Mutating a nanobody against a CheY-like chemotaxis protein

The target was a CheY-like chemotaxis protein from Paraburkholderia, possibly one domain of a longer chain. The binder was a nanobody, a single antibody domain that grips mostly through three loops, CDR1 to CDR3. Both chains are numbered sequentially from their first residue.

Target sequence: MEPGTDIQGRRVLIVEDDFVVAQALCGLIEDAGAKVIGPIGWLDEALAYVRSNEDKFDSAVLDVNLHGEKSYAIADWLVERNVRFVFTTGYGADALDPAYASYPRCEKPFDPHVLFRAIASRAP
Starting nanobody: QVQLVESGGGLVQPGGSLRLSCAASGFTFDDYDMGWFRQDPGKEREFVAALSVRYGLTAYADSVKGRFTISRDNAKNTLYLQMNNPKPEDTAVYYCARGSGGRFFRPGDPDTYWGQGTQVTVSS

Computed backbone of the complex, before any changes:
Amino acid sequence: MEPGTDIQGRRVLIVEDDFVVAQALCGLIEDAGAKVIGPIGWLDEALAYVRSNEDKFDSAVLDVNLHGEKSYAIADWLVERNVRFVFTTGYGADALDPAYASYPRCEKPFDPHVLFRAIASRAP
Amino acid sequence: QVQLVESGGGLVQPGGSLRLSCAASGFTFDDYDMGWFRQDPGKEREFVAALSVRYGLTAYADSVKGRFTISRDNAKNTLYLQMNNPKPEDTAVYYCARGSGGRFFRPGDPDTYWGQGTQVTVSS
């Protein structure tokens, strides 16, 4: 296991609208010893979930586009509460707005090192 | 017309193996996500395995991970499910499915195309 990629015991919220991508993410996260919350495929459902369940997860994997809507409201909520997350992007057209370009991102079909380092525990 | 024809079902012993095939026609095989689902009488269909053609991802239900393998042969327009080490709880009708519009969004999407199914029985 590479340093800084250990997610064992994490509780990872997955927000992703593509069923196969979501299931593949679930598998990656679970194989690494973490628990999956979700997956949730719609922006409004994900917003309702985080607002009501903030103690149920400690990190997130967040698709930039959810049925044509940007997930930035969820990202804003996560940043405000210092919850680690990574944006996931498809090929090409999923550019992040400049205001969000500094946050971690992982292009599909996911490099596990990139994905796990983005959500693993922060070193002091 | 979209047609999906499953074959290869039958009786198998626990710990044995069986390969299911799904012959596809009526569409450009490489453009669509495809998968395998299964159903016991009186229950809802459950996800088994799927392929994302755009991202080259595979996904598996936890109950079959490490035992079943999804694959495709584009020259034959055929999707496969290799079932190794089957268990009695794998007994079900297995359905080949194609996502509407090239992707699956949720299990049970009304625009999903289904085959007629093939029975797999794992002796107890």

Everything reported here, structures and outcomes alike, was computed from a model's view of the interface; nothing was measured.

The site centered on a target helix whose exposed face was largely greasy: Phe19, Val20, Val21, Ala22 and Ala24, with Gln23 among them. Around it lay acidic residues (Glu16, Asp17, Asp18, Glu30, Asp31, Asp44, Glu45), a loop with Tyr91 and Asp94, and a stretch with Lys108 and Pro109. In the starting nanobody, framework residues Phe37 and Phe47 covered the target's Phe19, CDR2 lay along the helix, and CDR3 reached toward the target's Trp42. The binder's Asp33 sat close to the target's Asp18, two like charges together.

Each mutant was built on the best design so far, called the parent. At first, that was the starting nanobody.

1. The first mutant carried tyrosine in place of Leu57 and leucine in place of Pro107. Leu57, in CDR2, packed against the target's Val21, Ala24 and Pro109; Pro107, in CDR3, had no steady contact. Binding to the target was assessed, and the mutant was predicted to bind far less strongly than the parent, which was kept. The model could not place either new side chain reliably. Tyrosine's extra bulk at 57 may have been a problem, but the two mutations were not separated.

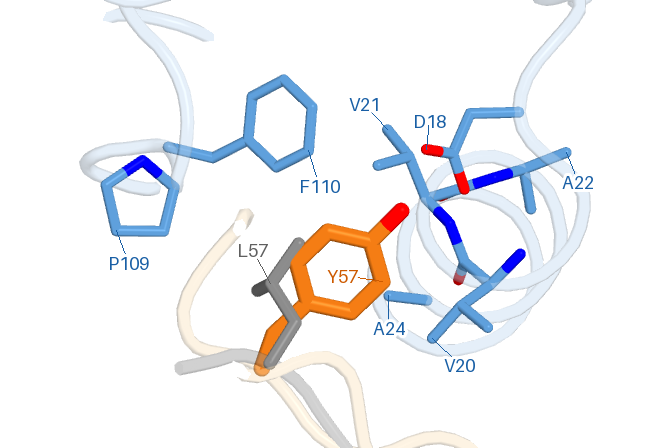
Tyrosine in place of Leu57, with the old side chain gray, the new one orange and target residues including Val21, Ala24 and Pro109 blue. Here and below, any dashes link polar atoms that lie close in one sampled model; the text goes by what most predictions agree on, which may be fewer bonds.

2. The next mutant had methionine in place of Pro107, the CDR3 residue without a steady contact. Next to the parent, it was predicted to bind about equally well, so the parent stayed. Met107 gained a backbone-to-backbone hydrogen bond with the target's Asp17 and packed against Asp17, Phe19 and Pro39. Meanwhile, the binder's Phe104 lost its packing on Phe19, and this exchange may explain the level result.

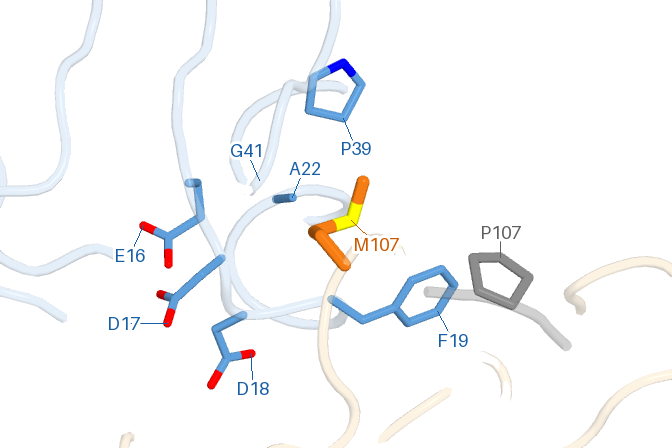
Methionine in place of Pro107, near the target's Asp17, Phe19 and Pro39.

3. This mutant combined tryptophan in place of Ala50, tyrosine in place of Phe105 and threonine in place of Arg106. Ala50, in CDR2, packed on the target's Val20; in CDR3, Phe105 just grazed Phe19 and Arg106 lay against Trp42. Predicted classification: strongly affinity-reducing. The parent was kept. None of the three new side chains had a dependable modelled position, so contacts cannot say which did the harm. Tryptophan is much larger than alanine, and crowding at 50 is one possibility.

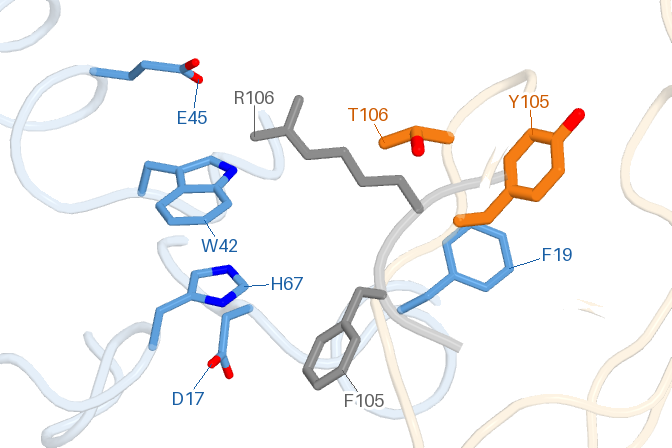
Tyrosine in place of Phe105 and threonine in place of Arg106, near the target's Phe19 and Trp42.

4. Here isoleucine stood in place of Leu57, the CDR2 residue packed against the target's Val21, Ala24 and Pro109. The mutant's predicted affinity probably rose above the parent's, and it became the new parent, carrying Ile57 forward. Ile57 itself kept only the packing on Pro109, while the binder's Phe105 gained contact with Asp17. Leucine and isoleucine are equally greasy and equal in size, so the contacts do not clearly explain the gain.

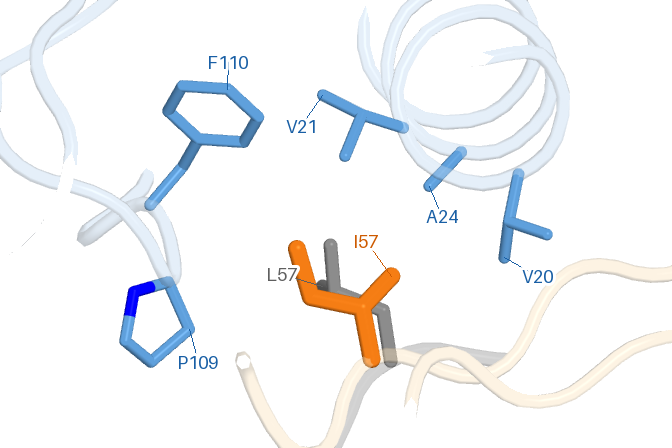
Isoleucine in place of Leu57, with the target's Val21, Ala24 and Pro109.

5. A single mutation put serine in place of Ala50, which packed on the target's Val20. When binding was assessed, this mutant was predicted to bind far less strongly than the parent, which therefore stayed. The model gave no trustworthy placement for Ser50. The change in size was small, so the likelier culprit is polarity: a hydroxyl group had been set against a greasy valine.

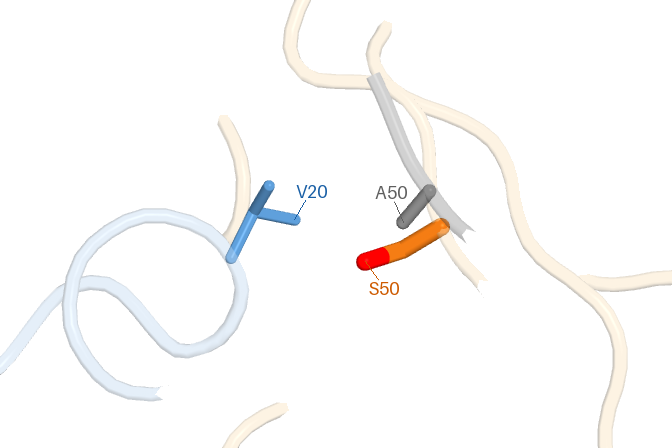
Serine in place of Ala50, beside the target's Val20.

6. Three mutations came together: asparagine in place of Asp33, isoleucine in place of Gly99 and proline in place of Arg106. Asp33, in CDR1, crowded the target's Asp18 with like charge; Gly99, in CDR3, had no steady contact; Arg106 packed on Trp42. Next to the parent, the mutant was predicted to bind better, and all three were carried forward. Asn33 hydrogen-bonded to Asp18 and packed on Val20, while Ile99 and Pro106 both packed on Phe19. The binder's Tyr55 gained a hydrogen bond to Asp94. Arg103 exchanged salt bridges with Asp17 and Asp18 for packing and a backbone hydrogen bond at Trp42. Relief of the charge clash at 33 probably helped, though no mutation was tested alone.

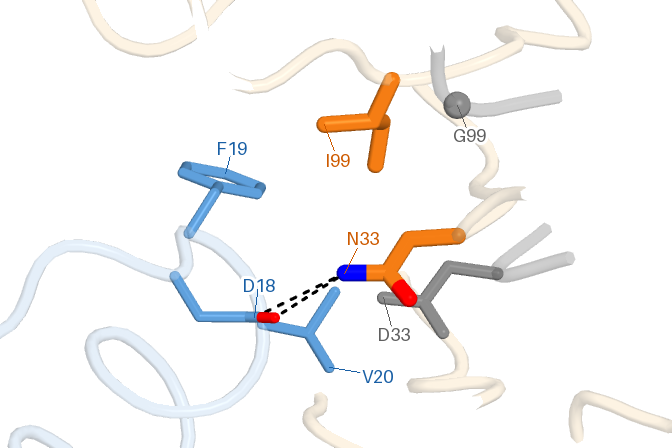
Asparagine in place of Asp33 and isoleucine in place of Gly99, near the target's Asp18, Phe19 and Val20.

7. Arginine now stood in place of Ser100 and tyrosine in place of Phe105, both in CDR3. Ser100 had no steady contact; Phe105 packed on the target's Asp17, Asp18, Phe19, Ala22 and Pro39. Predicted classification: affinity-reducing. The parent was retained. Arg100 still touched nothing steadily. Tyr105 gained a hydrogen bond to the backbone of Glu16 but kept only Phe19 of its packing partners, and that lost packing may have cost more than the new bond gave.

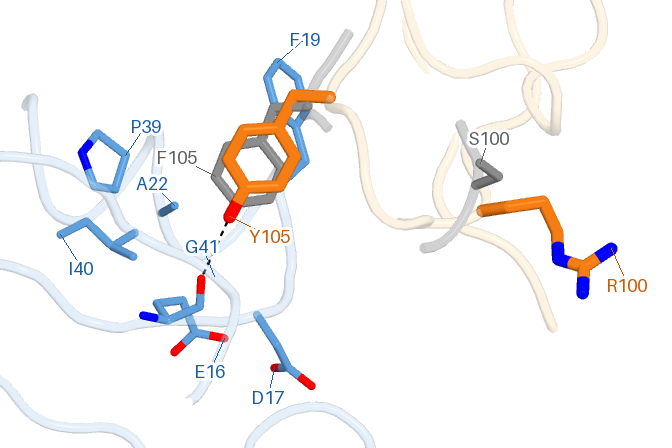
Arginine in place of Ser100 and tyrosine in place of Phe105, near the target's Glu16, Phe19 and Pro39.

8. This mutant restored three earlier residues: aspartate in place of Asn33, leucine in place of Ile57 and arginine in place of Pro106. Asn33 bonded to the target's Asp18, Ile57 packed on Val21 and Pro109, and Pro106 on Phe19. The mutant's predicted affinity probably sank below the parent's, so the parent stayed. Asp33 again faced Asp18 with like charge, and Leu57 kept the same partners. Arg106 packed on Trp42 and formed a salt bridge with Glu45, but the whole pose shifted, and Tyr55 and Arg103 lost contacts with Asp94 and Trp42. The returning charge clash is a plausible contributor.

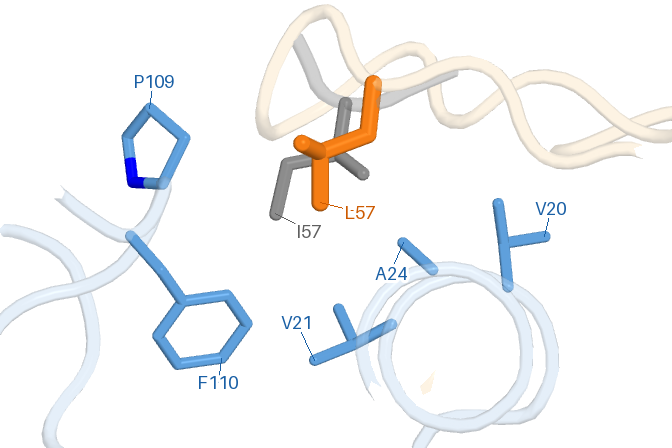
Leucine in place of Ile57, with the target's Val21, Ala24 and Pro109.

9. Tyrosine in place of Leu51, proline in place of Ile99 and lysine in place of Pro106 were tried together. Leu51, in CDR2, made only marginal contact with the target's Val20; Ile99 and Pro106 packed on Phe19. In the binding assessment, the mutant was predicted to bind far less strongly than the parent, which was kept. Tyr51 remained marginal, and neither Pro99 nor Lys106 held a steady contact. Arg103 left Trp42 and returned to Asp17 and Asp18. Losing two greasy contacts on Phe19 probably hurt.

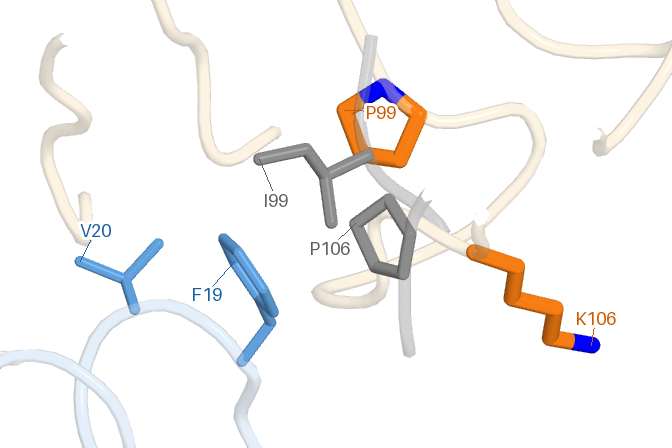
Proline in place of Ile99 and lysine in place of Pro106, near the target's Phe19 and Val20.

10. Serine in place of Val53, in CDR2, was paired with tyrosine in place of Phe104, in CDR3. Neither old residue had a steady contact with the target in this parent. Next to it, the mutant was predicted to bind better, and both mutations were carried forward. The new residues did not touch the target steadily either. The one recorded gain was at the binder's Tyr55, which now hydrogen-bonded to the backbone of Tyr91. Any benefit was therefore indirect, and the contacts do not show which mutation brought it.

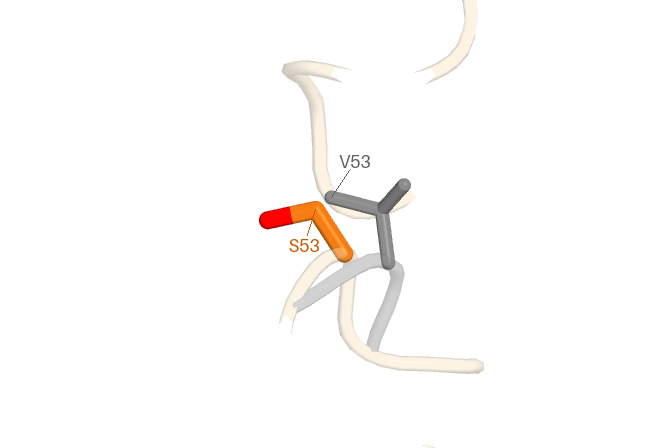
Serine in place of Val53, with no target residue close enough to be drawn.

11. The next mutant had leucine in place of Arg54, isoleucine in place of Ala59 and tyrosine in place of Phe105. Arg54, in CDR2, hydrogen-bonded to the backbone of the target's Tyr91 and formed a salt bridge with Asp94. Ala59 packed on Gln23 and Ala24, and Phe105 on Phe19 and its neighbors. Predicted classification: strongly affinity-reducing. The parent remained. Leu54 only brushed Tyr91; Ile59 added contact with Val20; Tyr105 kept only Phe19. Tyr55 also lost its bond to the backbone of Tyr91. Removing arginine's positive charge from beside Asp94 was probably costly, but the blame may be shared.

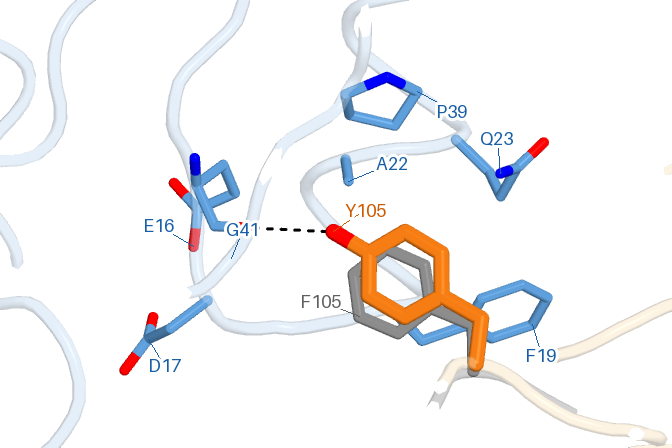
Tyrosine in place of Phe105, near the target's Asp17, Phe19 and Pro39.

12. This mutant carried glycine in place of Tyr55, aspartate in place of Thr58 and leucine in place of Phe105. Tyr55 packed on the target's Gly90, Tyr91 and Lys108 and hydrogen-bonded to Asp94 and the backbone of Tyr91. Thr58 was marginal near Ala24, and Phe105 packed broadly around Phe19. The mutant's predicted affinity probably sank far below the parent's, so the parent stood. Gly55 reached nothing, Asp58 stayed marginal and Leu105 merely grazed Phe19. The likeliest reason is the loss of two aromatic side chains' contacts, in unknown shares.

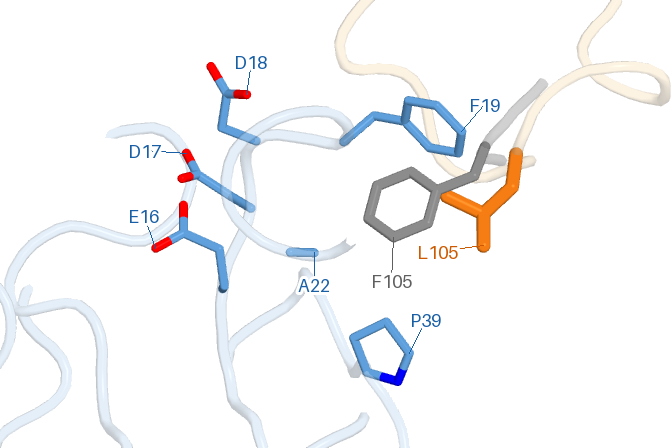
Leucine in place of Phe105, near the target's Asp17, Phe19 and Pro39.

13. Asparagine in place of Ala50, isoleucine in place of Tyr55 and asparagine in place of Gly102 came next. Ala50 packed on the target's Val20, Tyr55 made the contacts just described, and Gly102, in CDR3, lay at the edge of Trp42 and His67. On assessment, the mutant was predicted to bind far less strongly than the parent, which was kept. No new side chain was placed with confidence. Isoleucine cannot make tyrosine's side-chain hydrogen bonds, which may be part of the cause.

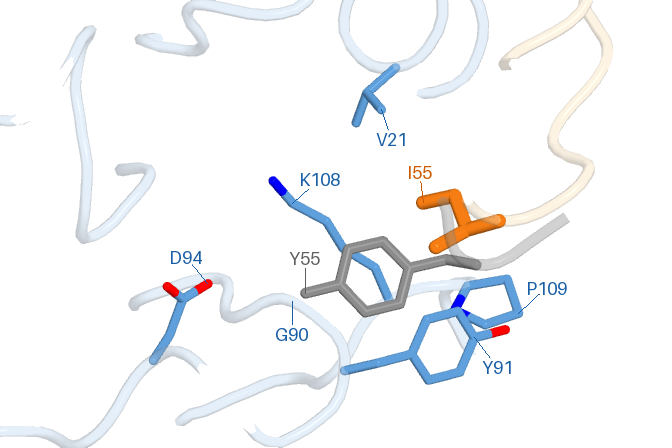
Isoleucine in place of Tyr55, near the target's Tyr91, Asp94 and Lys108.

14. Proline alone replaced Phe105, which packed on the target's Asp17, Asp18, Phe19, Ala22 and Pro39. Next to the parent, this mutant was predicted to bind about equally well, and the parent was retained. Pro105 packed only on Phe19, and Arg103 lost its backbone hydrogen bond to Trp42. The contacts alone would suggest a loss, so they do not explain the level result.

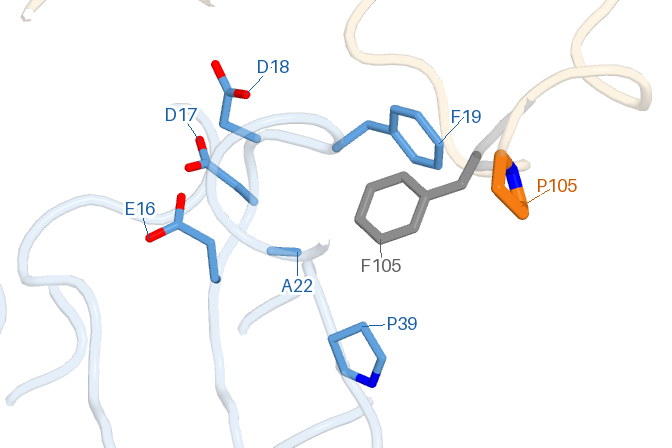
Proline in place of Phe105, near the target's Asp17, Phe19 and Pro39.

15. Three CDR2 mutations were combined: valine in place of Leu51, threonine in place of Ser52 and tryptophan in place of Tyr55. Leu51 was marginal and Ser52 packed on the target's Val20; Tyr55 packed and hydrogen-bonded around Tyr91 and Asp94. Predicted classification: affinity-reducing. The parent stayed. Val51 and Thr52 kept their predecessors' contacts. Trp55 packed on Val21, Tyr91 and Lys108 but lost both hydrogen bonds, and Arg54 lost its own to the backbone of Tyr91. Those lost polar contacts probably mattered.

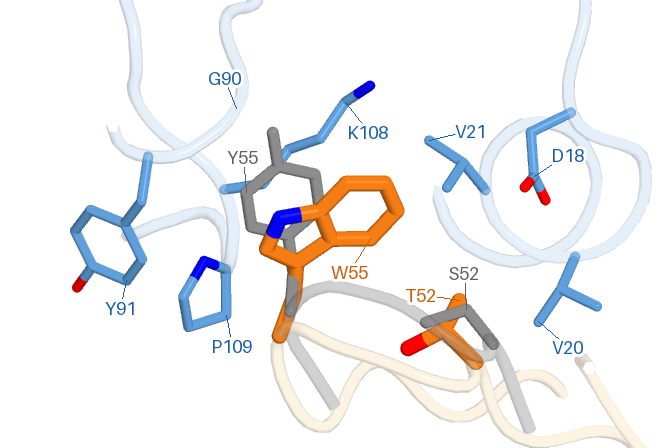
Tryptophan in place of Tyr55 and threonine in place of Ser52, near the target's Val20, Tyr91 and Lys108.

16. Aspartate stood in place of Ser52, phenylalanine in place of Ile57 and tyrosine in place of Pro106. Ser52 packed on the target's Val20, Ile57 on Val21, Lys108 and Pro109, and Pro106 on Phe19. The mutant's predicted affinity probably fell far below the parent's, and the parent was kept. All three new side chains lacked a reliable modelled position. A new negative charge near an acid-rich surface may have contributed.

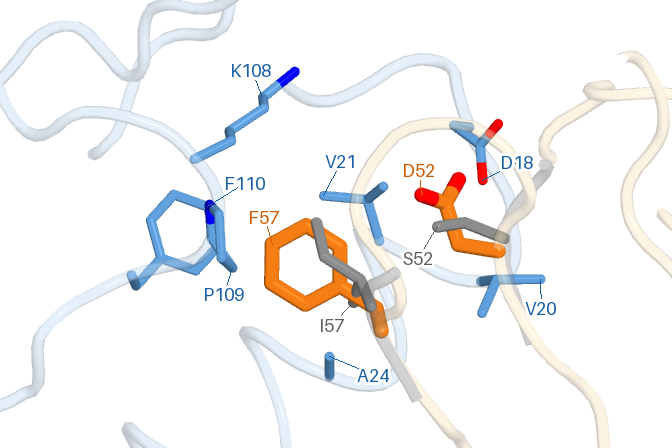
Phenylalanine in place of Ile57 and aspartate in place of Ser52, near the target's Val20, Val21 and Pro109.

17. This mutant had asparagine in place of Ile57, tyrosine in place of Gly102 and aspartate in place of Arg103. Ile57 packed on the target's Val21, Lys108 and Pro109, and Gly102 was marginal. Arg103 packed on Trp42, made a backbone hydrogen bond to it and formed salt bridges with Asp44 and Glu45. Binding was predicted to be far weaker than the parent's, so the parent stayed. Asn57 kept Pro109 and bonded to its backbone, and Tyr102 packed on His67, but Asp103 only grazed Phe19. Reversing the charge at 103 was probably a major cost.

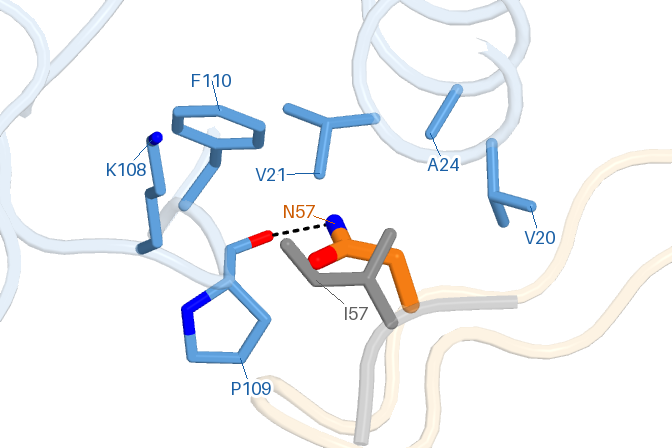
Asparagine in place of Ile57, near the target's Val21, Lys108 and Pro109.

The best design overall was the parent from mutant 10, which carried Asn33, Ser53, Ile57, Ile99, Tyr104 and Pro106. It was predicted to bind far better than the starting nanobody.

Final nanobody: QVQLVESGGGLVQPGGSLRLSCAASGFTFDDYNMGWFRQDPGKEREFVAALSSRYGITAYADSVKGRFTISRDNAKNTLYLQMNNPKPEDTAVYYCARISGGRYFPPGDPDTYWGQGTQVTVSS

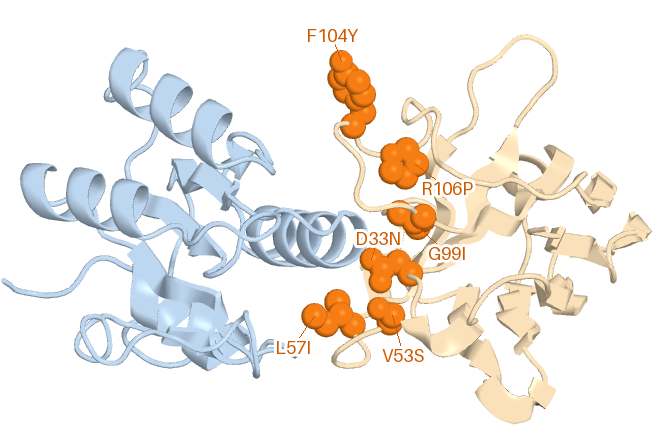
The whole final complex, target pale blue and nanobody pale orange, with side chains that differ from the start as orange spheres.

What this target wants from a binder

The predictions favor a greasy center with polar, mostly positive edges. At 50, facing the target's Val20, they favor small, apolar alanine: serine alone was far worse, and tryptophan and asparagine failed in combinations. At 57, isoleucine beat leucine in a direct test; tyrosine, phenylalanine and asparagine appeared only in losing combinations. Ile99 and Pro106 suit Phe19, though they arrived together with Asn33.

Around the rim, the predictions favor side chains that answer the target's acids. Asn33 can bond to Asp18 where aspartate brings like charge. Arg54 and Arg103 pair with acids, and their replacements did badly, always in company. Tyr55 combines packing with hydrogen bonds near Tyr91 and Asp94; glycine, isoleucine and tryptophan all accompanied losses. Position 105 is less certain: phenylalanine touches most, yet proline alone was level.

The things to avoid, then, are polar or bulky groups at 50, added negative charge near the acids, and the loss of Tyr55's polar contacts. Phe37, Phe47 and Lys65 also contact the target, but were never varied, so their importance remains untested.